Engineer: The target is an Hsp20/alpha crystallin family protein from Myxococcota.

Target sequence: MRDPKNPFADRVERGAPRGSGSAALDVLVTPDQYLIEVDLPGVMIEDVELTIEDGELTIRAVRKRADQNAPRKDYAFLERKFGEVTRTIALPGVFGAVLAKTLANGVLTIAVGRQGTHEQLS

Starting minibinder: SSSEEEEEEKKRLIIEIRGHKLEFYLVKVEEDGNKRYEYRVGGMVIEVDAPNEEQAERVLRRLLKRIFRAILEQLRREERRRRRRQ

A model of the two together, with the target as the first chain:
Amino acid sequence: MRDPKNPFADRVERGAPRGSGSAALDVLVTPDQYLIEVDLPGVMIEDVELTIEDGELTIRAVRKRADQNAPRKDYAFLERKFGEVTRTIALPGVFGAVLAKTLANGVLTIAVGRQGTHEQLS
Amino acid sequence: SSSEEEEEEKKRLIIEIRGHKLEFYLVKVEEDGNKRYEYRVGGMVIEVDAPNEEQAERVLRRLLKRIFRAILEQLRREERRRRRRQ
């Protein structure tokens, strides 16, 4: 059972977006790291969690509506997506640890180290 | 009334890249296995995990090469907001 105050707990398995949406991302591969850029407009860096398990990077974020609590009926348009945003990806090769993250201009940038111990795939 | 913690959490770092001097502040170091360094430039936060400060700075410098334009745009937006409100 997931923490009810944690919107990440409602959804987490890959492959099943539920209206909270997924985030577009790019991955740049360099000799010693992966550089991942994720579209997360309106997200604060403290509301981003990163995990690496089983060769997959999971990015969990929460886009919070500001202190607006108007009833749904009062919106002429209600199209912005809020709540959890989750993306899980498998990177080519072997992941190291997350080296850095930063959120700027609506884009989360993550640097992940590349492990050399699996270069024996040679 | 100062304490010892104040000096270790507020280190200034100047990085020159592509003709710009970017002023970072090392605000926080957390020890939880690898150390977690929190750098600030303007209102932007960059979190770096590294075994020591020298390695953290290396990671930061490498990251800056990739996101330099984004950092400049963020700082310019912050400057425009600052001028309107203050």

Analyst: All structures and binding changes here are computational predictions, not observations.

Engineer: How would binding shift if the binder took on valine 45 to glutamate and glutamate 47 to asparagine?

Analyst: It would probably weaken sharply, with no reliable bound structure emerging. Both sit on the binder's fourth strand. In the starting design, Val45 rests against the target's Ile45 and makes a backbone hydrogen bond to its Thr102, while Glu47 pairs backbones and forms a salt bridge with its Lys101. A charge beside the target's isoleucine may be costly, but the swaps can't be separated. Neither stays.

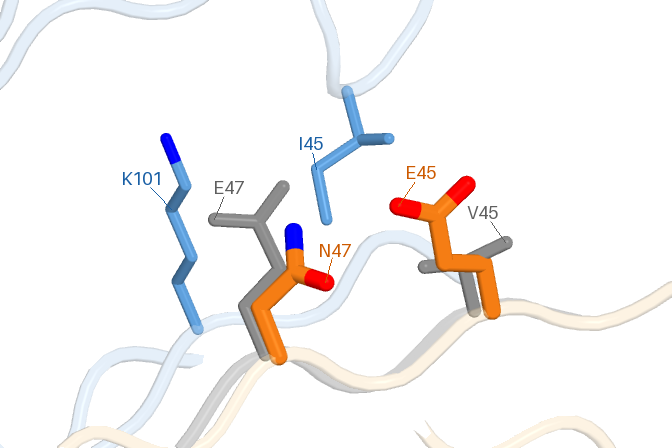
Valine 45 to glutamate and glutamate 47 to asparagine near target Ile45 and Lys101, with old side chains gray, new ones orange and target residues blue. These views use one predicted model apiece and draw its polar contacts as dashes; the text follows the consensus of the predictions, so the two can differ.

Engineer: What does isoleucine 46 to threonine, on the same strand, do to affinity?

Analyst: It raises predicted affinity, and this becomes the working design. Isoleucine only leans on the target's Thr102, whereas threonine keeps that contact and adds a hydrogen bond. It is also beta-branched, so it probably suits the strand while offering a polar partner. The binder's helix shifts its contacts too, gaining a salt bridge from Arg58 to target Asp32 and losing a hydrogen bond from Arg77 to target Asn105.

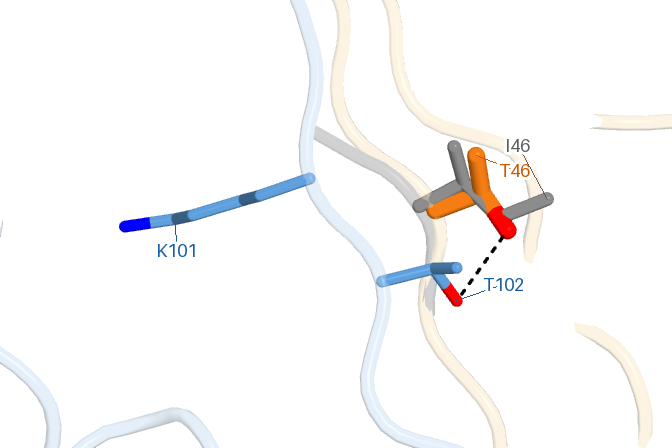
Isoleucine 46 to threonine, with target Lys101 and Thr102.

Engineer: Would skipping methionine 44 to tryptophan with aspartate 49 to tyrosine mean missing a better binder?

Analyst: No, predicted binding declines, so both are dropped. Trp44 keeps methionine's contact with the target's Ala104 and hydrogen bonds to its Thr102. Further along the strand, Tyr49 preserves the backbone pairing with target Leu99 and lies against Val98, Leu99 and Ala100. But the binder's Val48 leaves target Ala100, and the helix loses bonds to target Asp32 and Gln33. The large rings may gain local contact at the expense of overall fit.

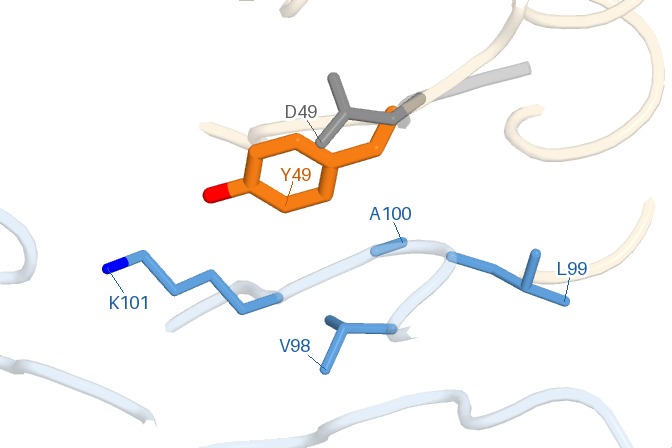
Aspartate 49 to tyrosine, with target Val98, Leu99, Ala100 and Lys101.

Engineer: On the helix, do arginine 62 to threonine and arginine 66 to histidine do anything to binding at all?

Analyst: Not really, the pair is predicted to be neutral, and the working design stands. Position 62 still touches the target's Thr30 but trades Leu35 for Gln33. His66 keeps target Leu35, loses Leu28 and replaces the salt bridge to Glu37 with a hydrogen bond. Shorter polar side chains seem tolerable here, perhaps because Glu37 still has a partner.

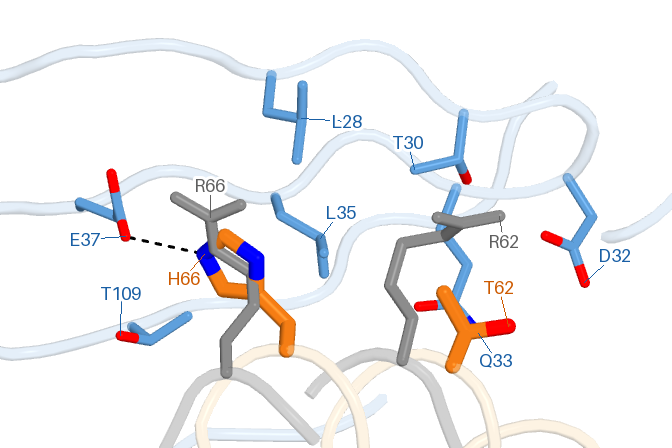
Arginine 62 to threonine and arginine 66 to histidine, with target residues including Thr30, Gln33, Leu35 and Glu37.

Engineer: Estimate whether glutamine 55 to glutamate improves, impairs or maintains binding.

Analyst: It likely impairs it severely, and Gln55 stays. Neither residue makes lasting contact with the target from this helix position, so direct contacts don't explain the drop. Nearby, the binder's Arg58, Val59 and Arg62 lose their links to target Asp32, Gln33 and Thr30. Added negative charge might unsettle the approach to that acidic patch, but that's a guess.

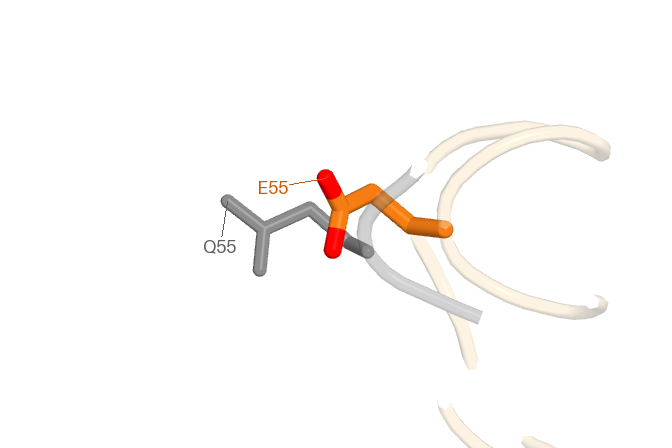
Glutamine 55 to glutamate, with no target residue near enough to draw.

Engineer: What do proline 51 to arginine and leucine 72 to methionine do to binding?

Analyst: They strengthen it in the prediction, and both join Thr46 in the working design. Position 51 is in a loop and 72 is on the helix, and neither steadily touches the target before or after. Elsewhere the binder even loses contacts with target Asp32, Leu35 and Leu28. The contacts leave this gain unexplained, and neither swap can be credited alone.

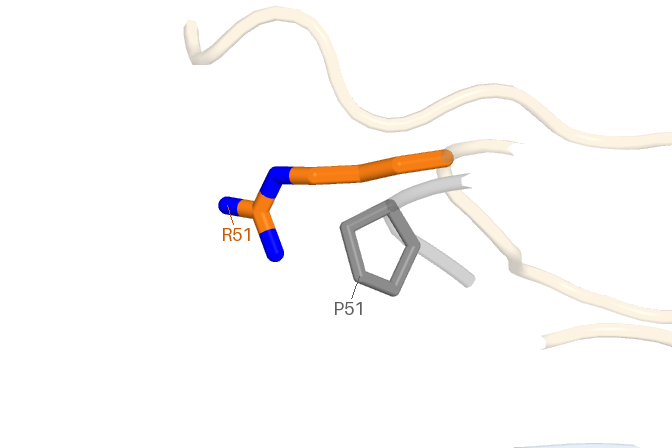
Proline 51 to arginine, with no target residue within drawing range.

Engineer: How would binding shift with arginine 62 to lysine and arginine 66 to tyrosine?

Analyst: It would likely weaken, so both arginines remain. Lys62 leaves the target's Thr30 for a salt bridge with Asp32. Tyr66 spreads across target Leu28, Thr30 and Leu35 but gives up the bridge to Glu37. The binder also changes its seating, and its Leu63 comes away from target Ala100 and Thr102. The new contacts apparently don't repay those losses.

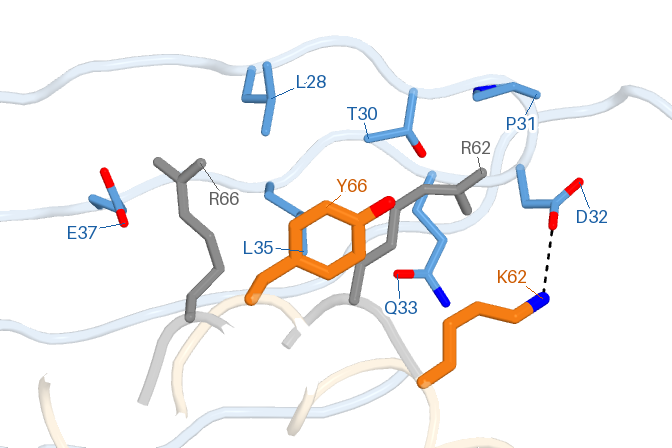
Arginine 62 to lysine and arginine 66 to tyrosine, with target residues including Leu28, Thr30, Asp32, Leu35 and Glu37.

Engineer: What does valine 48 to alanine do to affinity?

Analyst: It lowers predicted affinity, so Val48 is retained. Both residues touch the target's Ala100 from the fourth strand, and no contact changes to account for the result. Alanine offers less nonpolar surface and favors strands less than valine does, and either could matter.

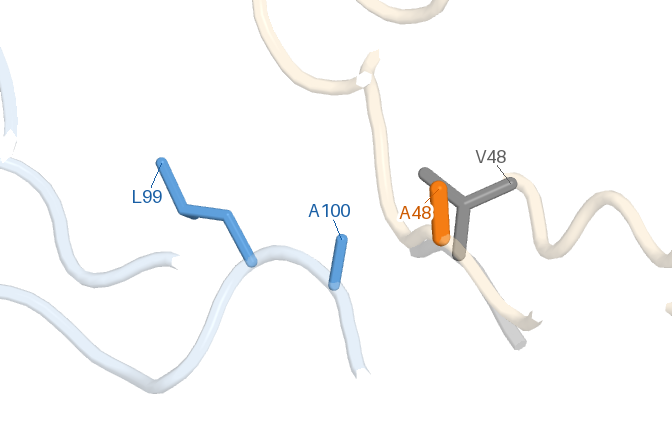
Valine 48 to alanine, with target Leu99 and Ala100.

Engineer: Would I miss a better binder by leaving out arginine 62 to phenylalanine with isoleucine 67 to asparagine?

Analyst: Yes, the pair is predicted to bind better, and both enter the working design. Arg62 touches only the target's Thr30, while Phe62 covers Thr30, Gln33 and Leu35. Asn67 keeps isoleucine's contact with target Thr102 and adds a hydrogen bond to Thr109. A ring on a partly nonpolar surface and an amide beside a hydroxyl both make chemical sense, though their separate contributions are unknown.

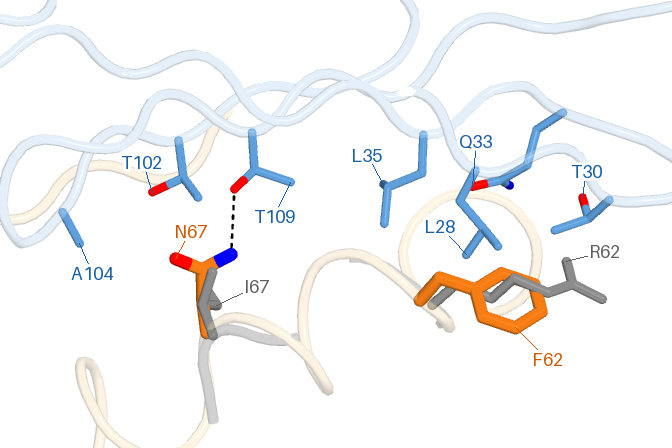
Arginine 62 to phenylalanine and isoleucine 67 to asparagine, with target residues including Thr30, Gln33, Leu35, Thr102 and Thr109.

Engineer: Do phenylalanine 62 to arginine and leucine 63 to lysine affect binding at all?

Analyst: Yes, predicted binding falls steeply, with no dependable placement of the binder. Both are discarded. In the working design, Leu63 nestles against the target's Ala100, Lys101, Thr102 and Thr109. Earlier designs dock with arginine at 62, so I suspect the cost of burying lysine at 63, although losing the ring may contribute.

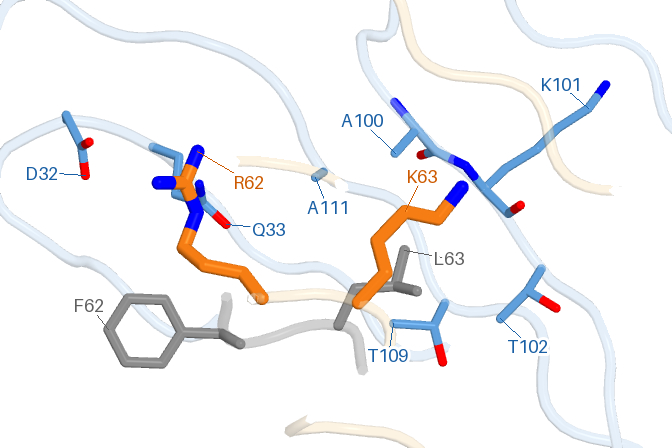
Phenylalanine 62 to arginine and leucine 63 to lysine, overlaid on the earlier pose, with target residues including Gln33, Ala100, Thr102 and Thr109.

Engineer: Estimate the effect of leucine 63 to phenylalanine with arginine 66 to glutamine.

Analyst: They likely impair binding heavily, and neither is kept. Phe63 retains leucine's contacts and also reaches the target's Ile110 and Ala111. Gln66 touches target Leu35 but loses the Glu37 salt bridge, and the binder's Asn67 slips off target Thr102. Crowding at 63, the missing charge pair or both could be responsible.

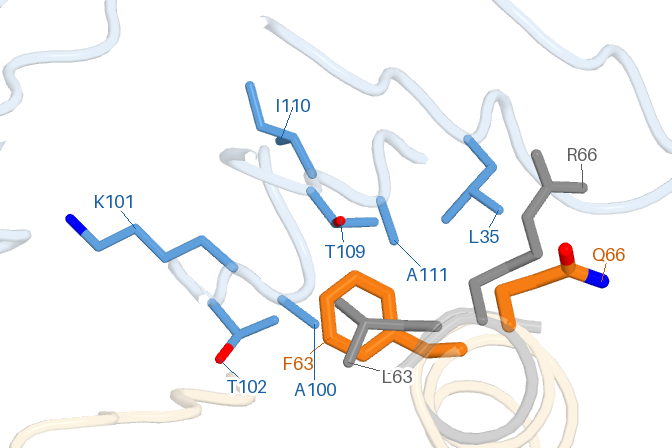
Leucine 63 to phenylalanine and arginine 66 to glutamine, with target residues including Leu35, Thr102, Thr109, Ile110 and Ala111.

Engineer: What do methionine 44 to glycine and valine 45 to glutamine do to binding?

Analyst: They are predicted to weaken it greatly, leaving no trustworthy complex, so the working design is unchanged. The binder's Met44 lies against target Thr102 and Ala104, and its Val45 bonds through the backbone to Thr102. Glycine removes a side chain and adds flexibility, while glutamine gives up valine's beta branch. Together they may loosen the strand.

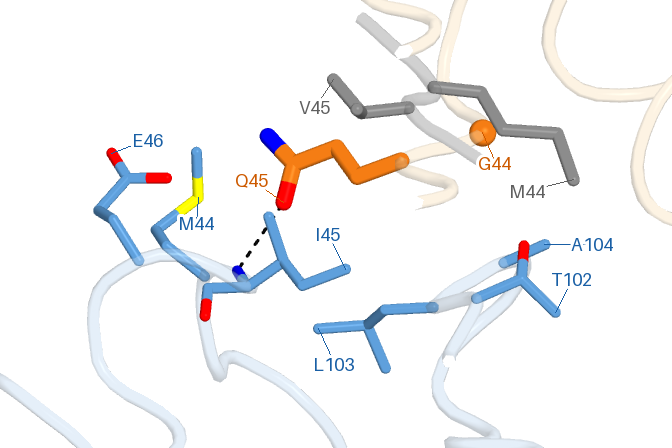
Methionine 44 to glycine and valine 45 to glutamine, with target residues including Ile45, Thr102, Leu103 and Ala104.

Engineer: How would binding shift if the binder took on threonine 46 to glutamate?

Analyst: It would probably weaken drastically, and no convincing bound arrangement appears. Thr46 stays, touching and hydrogen bonding to the target's Thr102. Both isoleucine and threonine dock here, which suggests that the site accepts compact, uncharged side chains and has trouble with a longer, charged one.

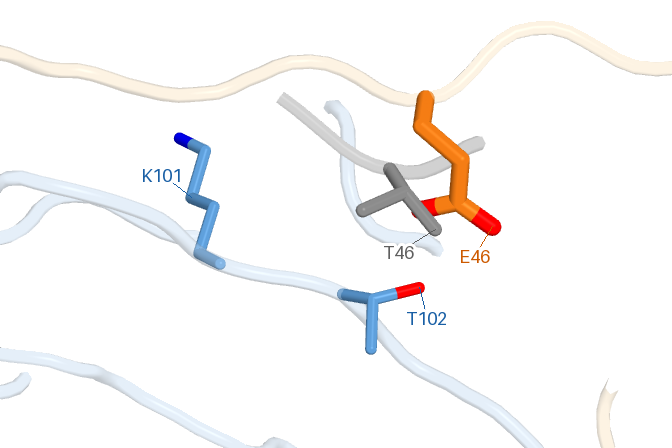
Threonine 46 to glutamate, overlaid on the earlier pose, with target Lys101 and Thr102.

Engineer: What do arginine 66 to glutamate and alanine 70 to glycine do to affinity?

Analyst: They lower predicted affinity substantially and aren't adopted. Glu66 touches the target's Leu35, but the Glu37 salt bridge is gone, and the two acids may repel. Gly70 loses alanine's faint contact with target Ala104 and Asn105 and could destabilize the helix. The binder moves, losing backbone hydrogen bonds to target Thr102 and Gln33 and bringing like charges together, including its Arg36 and the target's Lys101.

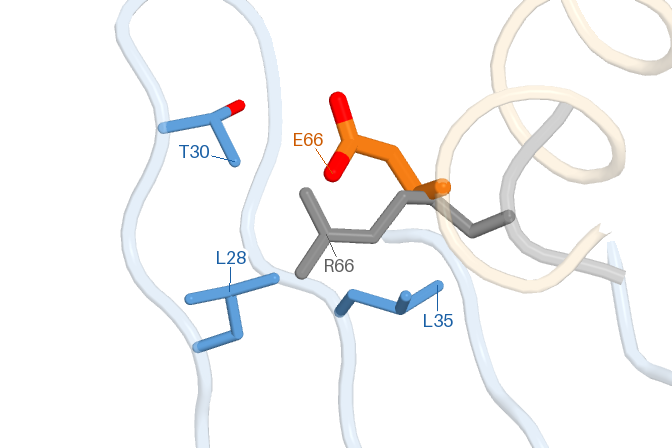
Arginine 66 to glutamate, with the old binder overlaid on the new pose, near target Leu28, Thr30 and Leu35.

Engineer: Would passing over methionine 44 to histidine with glutamate 47 to isoleucine cost me a better binder?

Analyst: No, binding is expected to decline, so neither carries forward. His44 keeps the target's Ala104 but loses Thr102, while Ile47 preserves glutamate's backbone pairing and contact with target Lys101. The binder's Phe62 also leaves target Leu35. Histidine may fit less well than flexible methionine, though the pair doesn't isolate that.

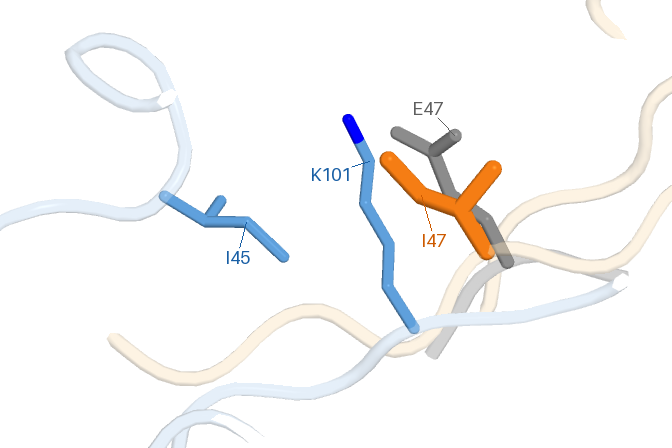
Glutamate 47 to isoleucine, with target Ile45 and Lys101.

Engineer: Does glutamate 47 to leucine do anything to binding?

Analyst: Not really, predicted binding is about the same, and Glu47 remains. Leucine pairs backbones with the target's Lys101 and rests against it just as glutamate does. The starting design's salt bridge is already absent from the working design, so the charge appears dispensable here.

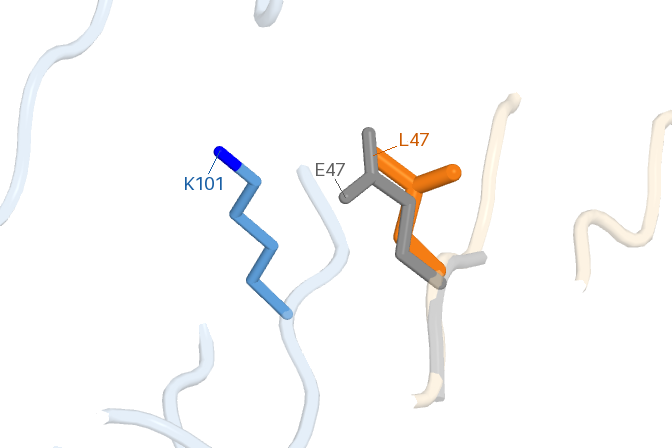
Glutamate 47 to leucine, with target Lys101.

Engineer: Estimate whether valine 48 to threonine improves, impairs or maintains binding.

Analyst: It likely impairs it by a wide margin, and valine stays. Thr48 still touches the target's Ala100 and adds a hydrogen bond to the backbone of Leu99. Despite some gains elsewhere, the binder's Met44 and Asn67 stop resting on target Thr102, and its Val59 loses the bond to target Gln33. Threonine is shaped much like valine, so together with the alanine trial this suggests a need for nonpolar bulk.

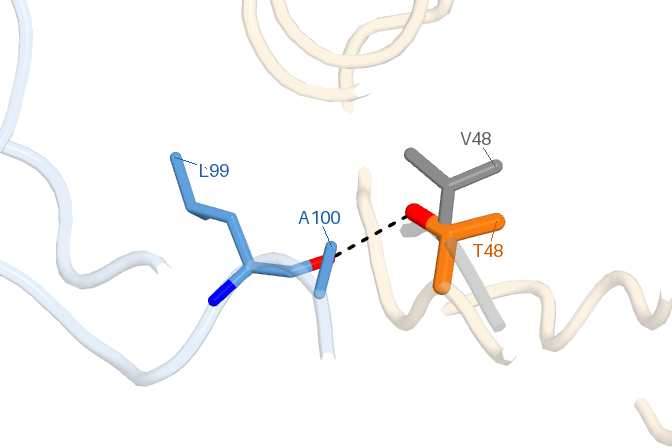
Valine 48 to threonine, with target Leu99 and Ala100.

Engineer: Which design comes out best overall?

Analyst: The working design carrying Thr46, Arg51, Phe62, Asn67 and Met72. It is predicted to bind far better than the start, with a confidently modelled interface.

Final sequence: SSSEEEEEEKKRLIIEIRGHKLEFYLVKVEEDGNKRYEYRVGGMVTEVDARNEEQAERVLRFLLKRNFRAIMEQLRREERRRRRRQ

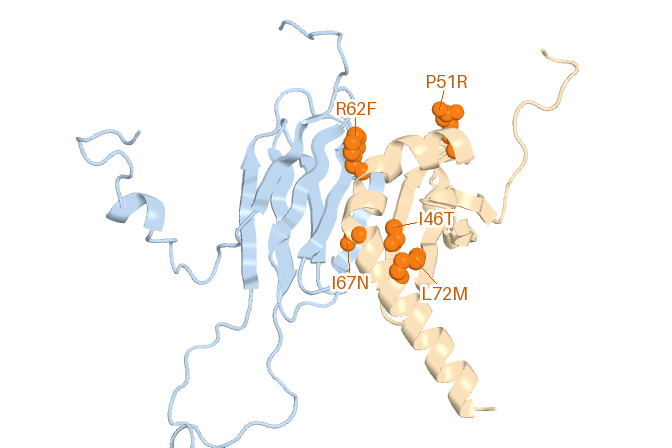
The final complex, with the target pale blue, the binder pale orange and side chains that differ from the start as orange spheres.

Engineer: So what does this target want from a binder?

Analyst: The predictions favor a strand, binder residues 44 to 49, paired along the target from Leu99 to Thr102. They favor threonine at 46 to hydrogen bond with target Thr102, and nonpolar valine at 48 against target Ala100. Met44 and Val45 are worth retaining, though they were only changed in pairs. Position 47 contributes its backbone and accepts glutamate or leucine.

On the helix, the favored combination has Phe62 over target Thr30, Gln33 and Leu35, Leu63 against the target's strands, Arg66 paired with target Glu37, and Asn67 bonded to target Thr109. That evidence also comes from paired swaps, as does the unexplained gain with Arg51 and Met72.

The predictions argue against glutamate at 46 or 55 and against a smaller or polar residue at 48. More tentatively, they disfavor charge at 45 or 63, a ring at 63, glycine at 44 or 70, and leaving the target's Glu37 without a partner. Extra local contacts are no assurance of better predicted binding, especially when the strand or helix loses its hold elsewhere.